# Reading side-chain swaps in a minibinder against a Sphingobacterium response regulator

The starting design is a 63-residue minibinder that lays a long N-terminal loop and two helices against a response regulator from Sphingobacterium, whose sequence here may be a single domain. All structures and binding effects below come from computation, and none was measured in a laboratory.

Target sequence: MPHNLKCLIIEDEPLAIKKISEYIRMFPSFSITGTIRDIEDPARFAIDLRATDILFLDLVVSGGIIETLEEYIAGIPFLIVTSAISKRDYPSFVKERSHYALQKPISPEMFRECIAELFNMC

Starting binder: RRAVFSAGSGGDPLKGMTPEARERYFALRAYFIEMLDEALTQDYSPEFRRMLEDTRRIALAPQ

Computed backbone of the complex, before any changes:
Amino acid sequence: MPHNLKCLIIEDEPLAIKKISEYIRMFPSFSITGTIRDIEDPARFAIDLRATDILFLDLVVSGGIIETLEEYIAGIPFLIVTSAISKRDYPSFVKERSHYALQKPISPEMFRECIAELFNMC
Amino acid sequence: RRAVFSAGSGGDPLKGMTPEARERYFALRAYFIEMLDEALTQDYSPEFRRMLEDTRRIALAPQ
């Protein structure tokens, strides 16, 4: 029996990290395995990304080129995009895979509904 | 659906997933529902219980 769902946050704004973390902790079965604030060298986080069940991804993040994440997140079953940019401007690798958009500002009700919908995909 | 669930995947929730990701999705979903059912047998505050019940209702709702 798995004992938690592993959540990883890619975001560079401290208030956003705090808010998303607080929302994740509303669910007793979830754990936060890490926070990545800079994507200059994604290989540094390959093990963490490979272990991740739910990725919260801000498409506007420091240090690198967002497309370099593609190979590292391909195996993650749940991708939640937490960005203010329009879906029309999402990178192709995000548009071409299943994902959920959780647009800022994020309320607790929006977060709860997003999590519930992740598990009602089929 | 509202802003929480966007149709960014084009209506195919498994679009672009590797075989590994698909297996993990189904396993995690089954586990999540089981964990909600287990949690709802506990003696939680009314507000927390309502949060769990609402989550379960949405997760099991017909599409």
């Amino acid at each position: 029996m798995p004992h938690n769902l592993k959540c990883l946050i890619i975001e560079d704004e401290p208030l956003a990290i705090k808010k998303i973390s607080e929302y994740i902790r509303m669910f007793p079965s979830f754990s936060i395995t890490g926070t990545i604030r800079d994507i200059e060298d994604p290989a540094r986080f390959a093990i963490d990304l490979r272990a991740t069940d739910i990725l919260f991804l801000d498409l506007v993040v420091s240090g690198g080129i967002i497309e370099t994440l593609e190979e590292y997140i391909a195996g993650i079953p749940f991708l939640i995009v937490t960005s203010a940019i329009s879906k029309r401007d999402y990178p192709s690798f995000v548009k071409e895979r299943s994902h959920y958009a959780l647009q800022k500002p994020i309320s607790p009700e929006m977060f709860r509904e997003c999590i519930a919908e992740l598990f009602n995909m089929c | 659906r509202r802003a929480v669930f966007s149709a960014g995947s084009g209506g195919d929730p498994l679009k672009g997933m590797t075989p590994e990701a698909r297996e993990r999705y189904f396993a995690l979903r089954a586990y999540f529902i089981e964990m909600l059912d287990e949690a709802l047998t506990q003696d939680y505050s009314p507000e927390f219980r309502r949060m769990l019940e609402d989550t379960r209702r949405i997760a099991l709702a017909p599409q």

On the binder's first helix, R24 pairs with target D53, while Y25, L28 and F32 cover a largely nonpolar surface that includes target F27, F78 and F119. The second helix runs past target R112, A116 and E117, and the long loop reaches target S98 and Y100. Each mutant is compared with the template, meaning the best design so far.

## A21V, Y31M and F32M

What happens when the first helix trades two aromatic rings for methionines and an alanine for valine? The combination is predicted to be harmful, so the starting design remains the template.

Originally, A21 rests on target G75, Y31 on target P2, and F32 among target F27, F30, I115 and F119. The mutant cannot be placed reliably. Flexible methionines may replace flat rings poorly, but no single swap can be blamed.

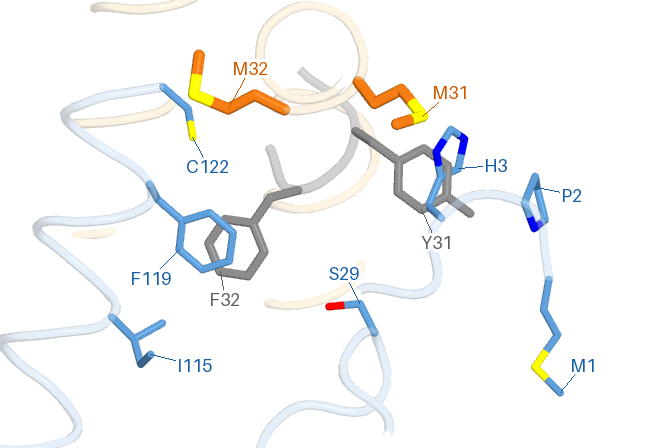
Y31M and F32M near target P2, I115 and F119, with old side chains gray, new ones orange and target residues blue. In every panel, a dashed line is a polar contact in that particular model; the text follows the consensus of the predictions, so the two can differ.

## G8S

Does it matter if a loop glycine becomes serine? G8S is predicted to be harmless but brings no gain, and it is not kept.

G8 only grazes target K95 and H99, and serine just brushes H99. Elsewhere, binder F48 gains packing on target M26 while binder S6 loses its hydrogen bond to target K87. Position 8 seems too peripheral for this small swap to count.

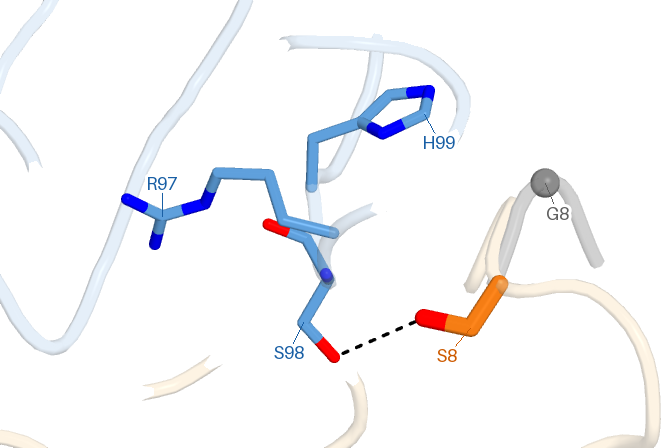
G8S beside target R97, S98 and H99, with the old binder laid onto the new pose.

## V4N

How does polar asparagine fare in place of a nonpolar valine near the N-terminus? The calculation strongly favors V4N, and this mutant becomes the template.

Valine leaned on target M110. Asparagine instead lies against target Y100 and forms a backbone-to-backbone hydrogen bond with target A101. Nearby, binder R2 gains a salt bridge to target E117 and the A3 backbone bonds to target K87, although binder S6 and K15 lose hydrogen bonds. Since the bond to A101 uses the main chain, the benefit probably comes from how the loop settles.

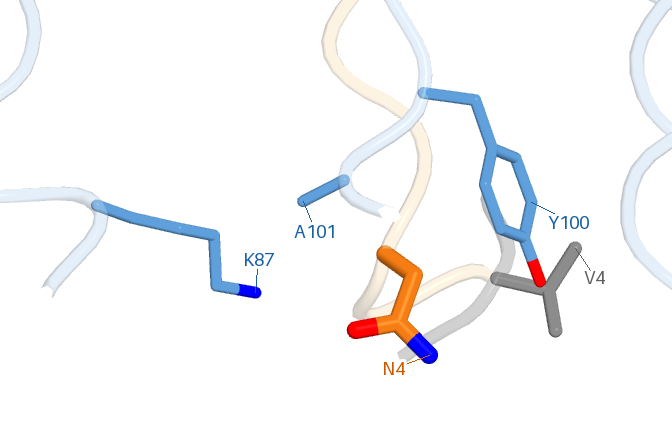
V4N with target K87, Y100 and A101, the old binder overlaid on the new pose.

## A3S, F26L and F32I

Can aliphatic side chains replace two first-helix phenylalanines while the loop takes a serine? These swaps are predicted to be very harmful and are set aside.

Isoleucine at 32 touches target F119 and C122 but gives up the ring's contacts with L5, F27, F30 and I115. Position 26 loses its faint touch on target C122, and S3 bonds to target E117 where A3 bonded to K87. The whole binder shifts. Lost packing at 32 is a plausible cause, though it is not isolated here.

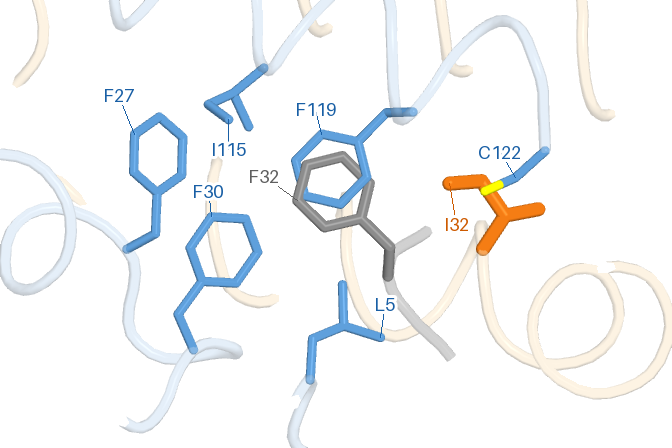
F32I among target L5, F27, F30, I115, F119 and C122.

## N4F, A7L and Y25W

What about larger hydrophobic residues at two loop positions and one on the first helix? The calculation disfavors this mutant, leaving the template unchanged.

F4 returns to target M110, abandoning Y100 and the backbone bond with A101, while L7 now lies on target Y100. W25 still covers target F78 and M121 but lacks tyrosine's hydrogen bond to the M121 backbone. The new packing apparently fails to repay what is lost.

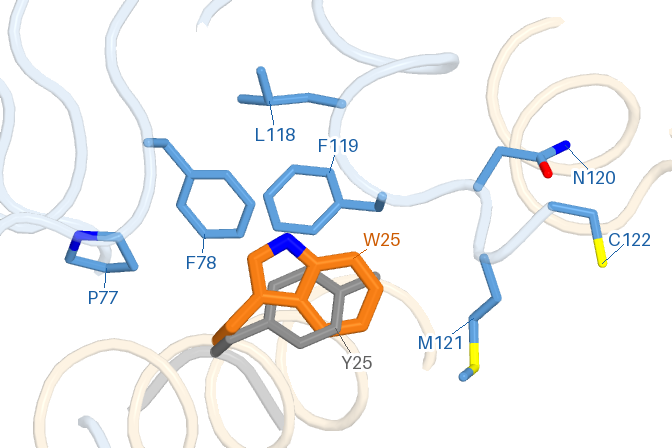
Y25W beside target P77, F78 and the stretch from L118 to C122.

## F32Y

How much difference does one added hydroxyl make on the first helix? F32Y alone is strongly disfavored and is not carried forward.

Phenylalanine nestles among target L5, F27, F30, I115 and F119. Tyrosine retains only F119, and the binder moves on the target. Burying a hydroxyl takes both room and a hydrogen-bond partner, which this nonpolar pocket probably cannot supply.

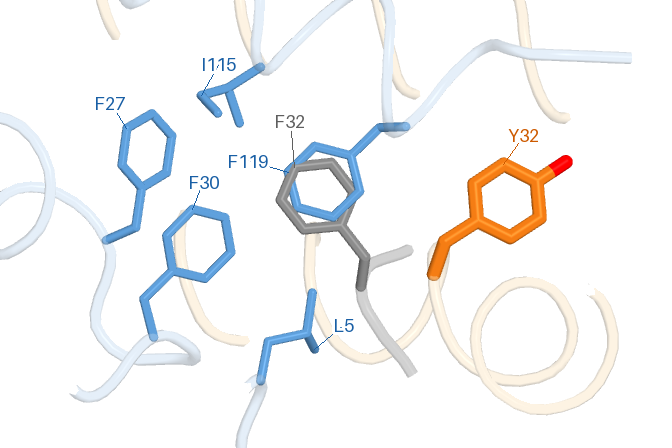
F32Y with target L5, F27, F30, I115 and F119.

## R2F, R24E and A61T

Suppose one arginine turns aromatic, another turns acidic, and a tail alanine becomes threonine: what follows? The prediction is that this is very harmful, and the template stays.

In the template, R2 forms a salt bridge with target E117, and the A61 backbone bonds to target N120. R24 pairs with target D53 and bonds to the backbone of T52 and G75. No dependable pose emerges for the mutant. Glutamate facing D53 would be expected to repel it, though the other swaps may contribute.

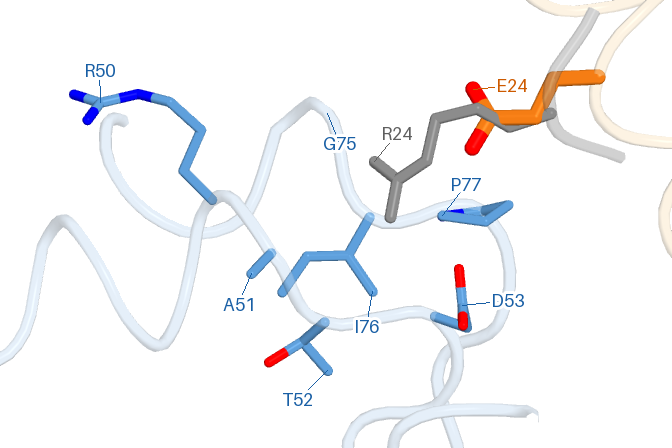
R24E near target T52, D53, G75 and P77.

## N4L, F32I and Q63I

What do branched aliphatic residues do in the loop, the first helix and the last position? Together they are strongly disfavored, and none is retained.

L4 moves to target E113 and C114, losing the backbone bond with A101. I32 reaches only F119 of the target pocket, and I63 lets go of target N120 and C122. The binder also shifts, and with several anchors disturbed, their separate costs are unknown.

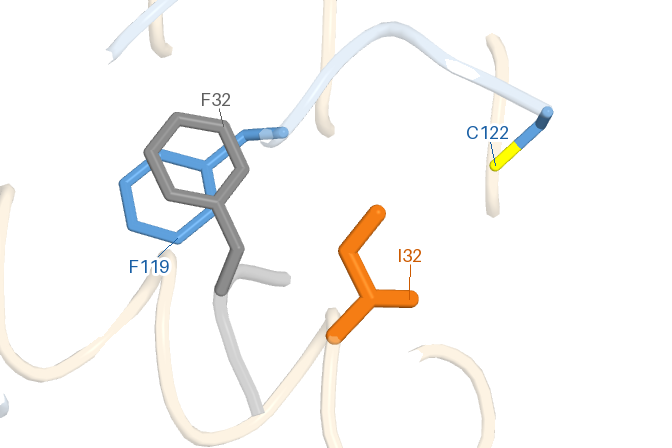
F32I near target F119 and C122, with the old binder superimposed on the new pose.

## I58Q

Does glutamine suit a second-helix site held by isoleucine? I58Q is predicted to be helpful, and it joins V4N in the template.

Isoleucine sat against target A116 and E117. Glutamine preserves the A116 contact and the backbone bond to target N120, and adds hydrogen bonds to target R112 and E117. An amide can both donate and accept hydrogen bonds, which likely suits a spot flanked by opposite charges.

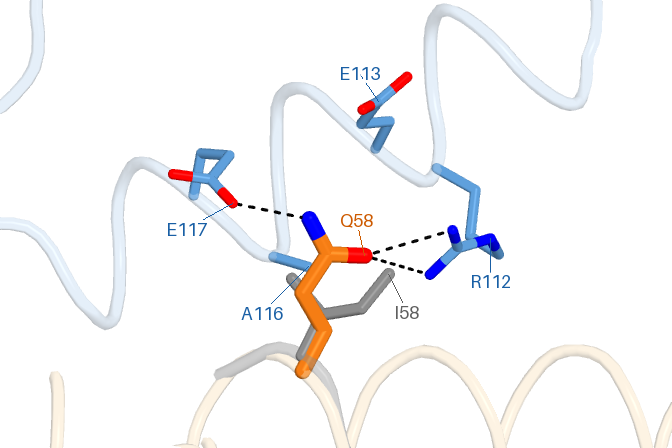
I58Q beside target R112, E113, A116 and E117.

## L14F

What comes of enlarging a loop leucine to phenylalanine? The calculation finds L14F roughly neutral, so the template keeps leucine.

Leucine touches target C122, and the ring reaches M121 as well. Meanwhile binder Y25 loses its own contact with C122, so gain and loss may cancel.

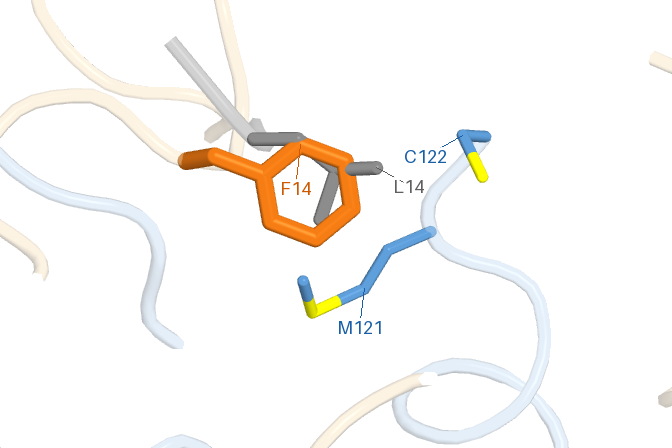
L14F next to target M121 and C122.

## L14F, M17L and F48Y

And if that same swap comes with M17L in the loop and F48Y on the second helix? This set is favored by the calculation, and all three swaps enter the template.

F14 again spans target M121 and C122. Position 17 moves from target P77 to A74 and R97, and neighboring T18 gains a backbone-to-backbone bond with target A74. Y48 exchanges packing on target P28 for a hydrogen bond to the target M26 backbone. Because L14F alone changed little, the gain presumably needs at least one of its companions.

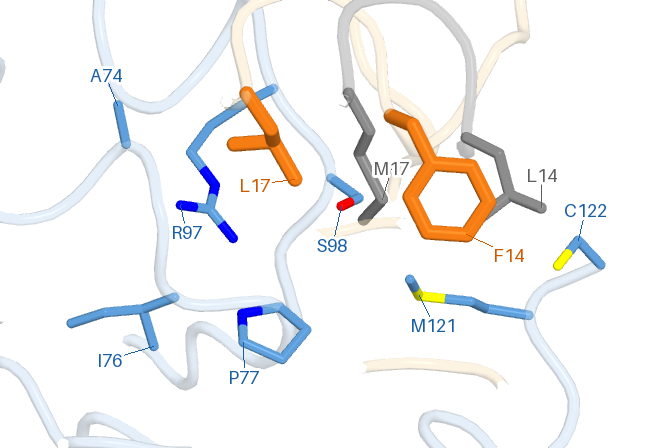
M17L and L14F with target A74, P77, R97, M121 and C122.

## Y25F

What if the first helix's Y25 sheds its hydroxyl? That swap is predicted to be harmful, and tyrosine stays.

Phenylalanine still lies against target F78, M121 and C122, but cannot make tyrosine's hydrogen bonds to the backbone of F119 and M121. The earlier tryptophan lacked such bonding too, consistent with the hydroxyl helping to hold the target's C-terminal end.

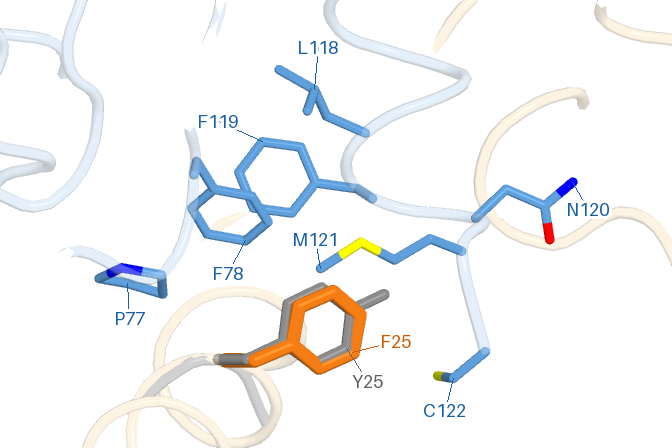
Y25F among target F78, F119, M121 and C122.

## T55E

How does glutamate compare with threonine on the second helix? The calculation strongly disfavors T55E, so it is dropped.

T55 fits against target F27 and A116, whereas the mutant has no trustworthy placement from which to read contacts. A longer, charged side chain probably fits poorly against these nonpolar neighbors and is costly to strip of water.

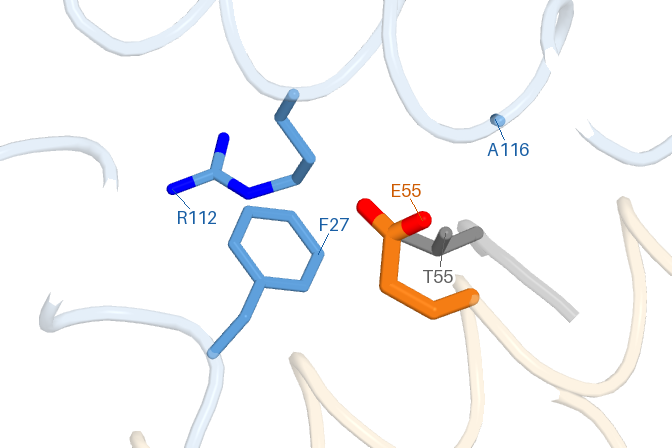
T55E near target F27, R112 and A116.

## R1H

Does the first residue care whether it is arginine or histidine? R1H is predicted to be harmless, with no real advantage, and the template is unchanged.

Arginine skims target E117, and histidine skims E113 and E117. Neither engages firmly, which may explain the indifference.

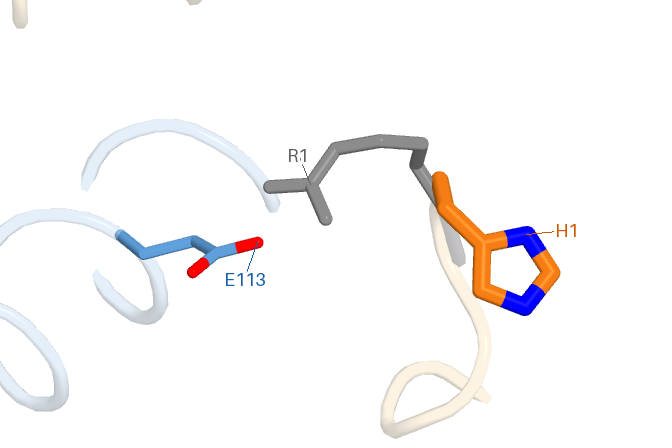
R1H beside target E113.

## P13M

What results when a rigid loop proline gives way to methionine? P13M is disfavored by the calculation, and proline remains.

Methionine keeps the backbone bond to target S98 and the contact with M121, and also reaches C122. However, binder F14 loses both M121 and C122. The new side chain may displace its neighbor, or the loop may miss proline's stiffness.

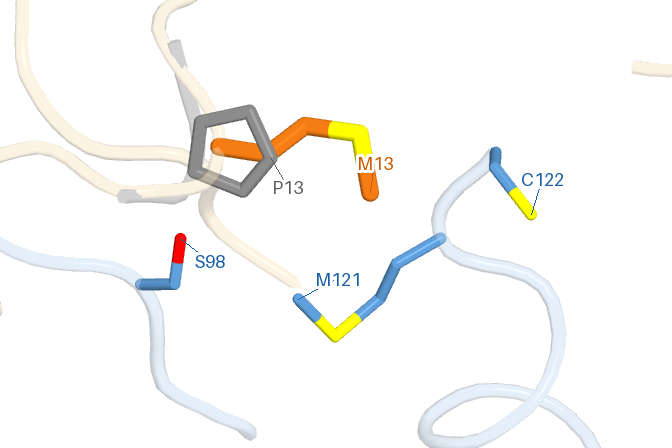
P13M with target S98, M121 and C122.

## R24Y, F32Y and T55Q

How do two tyrosines on the first helix and a glutamine on the second perform? They are predicted to be very harmful as a group, and the template stands.

The swaps alter R24's salt bridge site at target D53, F32's nonpolar pocket, and T55's seat on target F27 and A116. The mutant's pose is too uncertain to interpret. F32Y was already strongly disfavored alone, but each swap's share here is unknown.

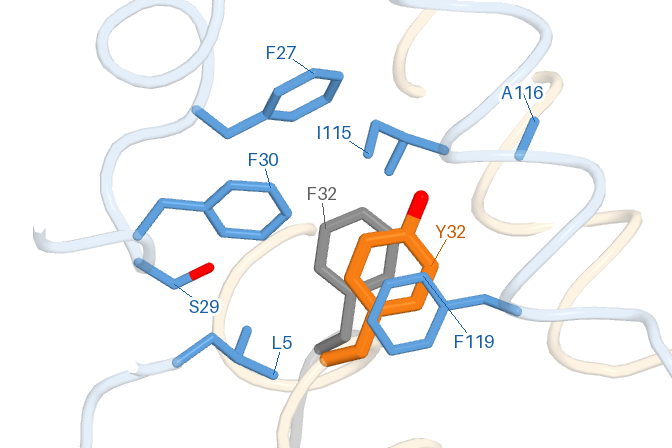
F32Y among target L5, F27, F30, I115 and F119, with the mutant laid onto the template's pose.

## F5Y, L28P and Y31F

What is the effect of adding a hydroxyl in the loop, removing one from the first helix, and placing proline in that helix? This mutant is strongly disfavored and is not adopted.

In the template, F5 lies across target S98, H99, Y100, L118 and M121, L28 meets target L5, D53 and F78, and Y31 bonds to the target H3 backbone. The mutant yields no reliable pose. Proline tends to break helices, making L28P a reasonable but unproven suspect.

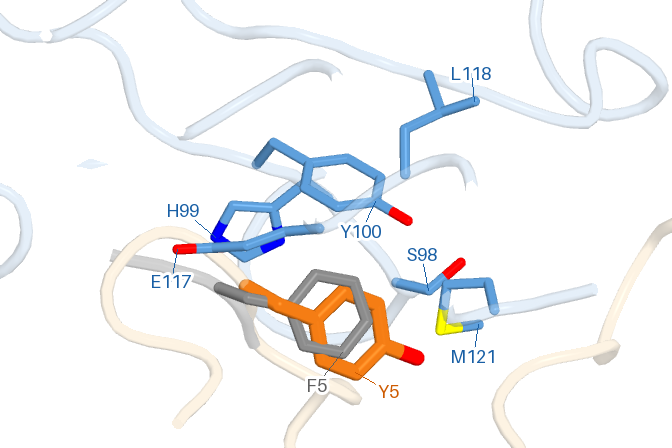
F5Y beside target S98, H99, Y100, L118 and M121.

## What this target wants from a binder

The best design in the series carries V4N, L14F, M17L, F48Y and I58Q. The calculation strongly favors it over the start and models its interface with confidence.

Final binder: RRANFSAGSGGDPFKGLTPEARERYFALRAYFIEMLDEALTQDYSPEYRRMLEDTRRQALAPQ

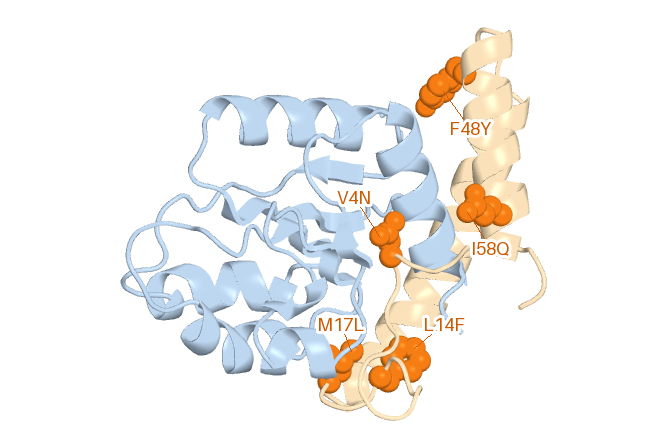
The final complex, with the target pale blue, the binder pale orange and side chains that differ from the start as orange spheres.

The predictions favor a nonpolar center: phenylalanine at binder position 32 in the pocket of target L5, F27, F30, I115 and F119, with compact, uncharged threonine at 55. Binder F5, R24 and L28 also make substantial modelled contacts, though they were changed only in combinations.

Around that center, the predictions favor well-placed hydrogen bonds. Asparagine at 4 accompanies backbone pairing with target A101, tyrosine at 25 bonds to the target's C-terminal backbone, and glutamine at 58 reaches target R112 and E117. Proline is preferred to methionine at 13, and F14, L17 and Y48 are favored as a set. The swaps tried at 1 and 8 matter little.

The calculations argue against a hydroxyl at 32, removing the one at 25, or glutamate at 55. Less directly, they also discourage aliphatic residues at 32, hydrophobic ones at 4, an acid facing target D53 and proline within the first helix.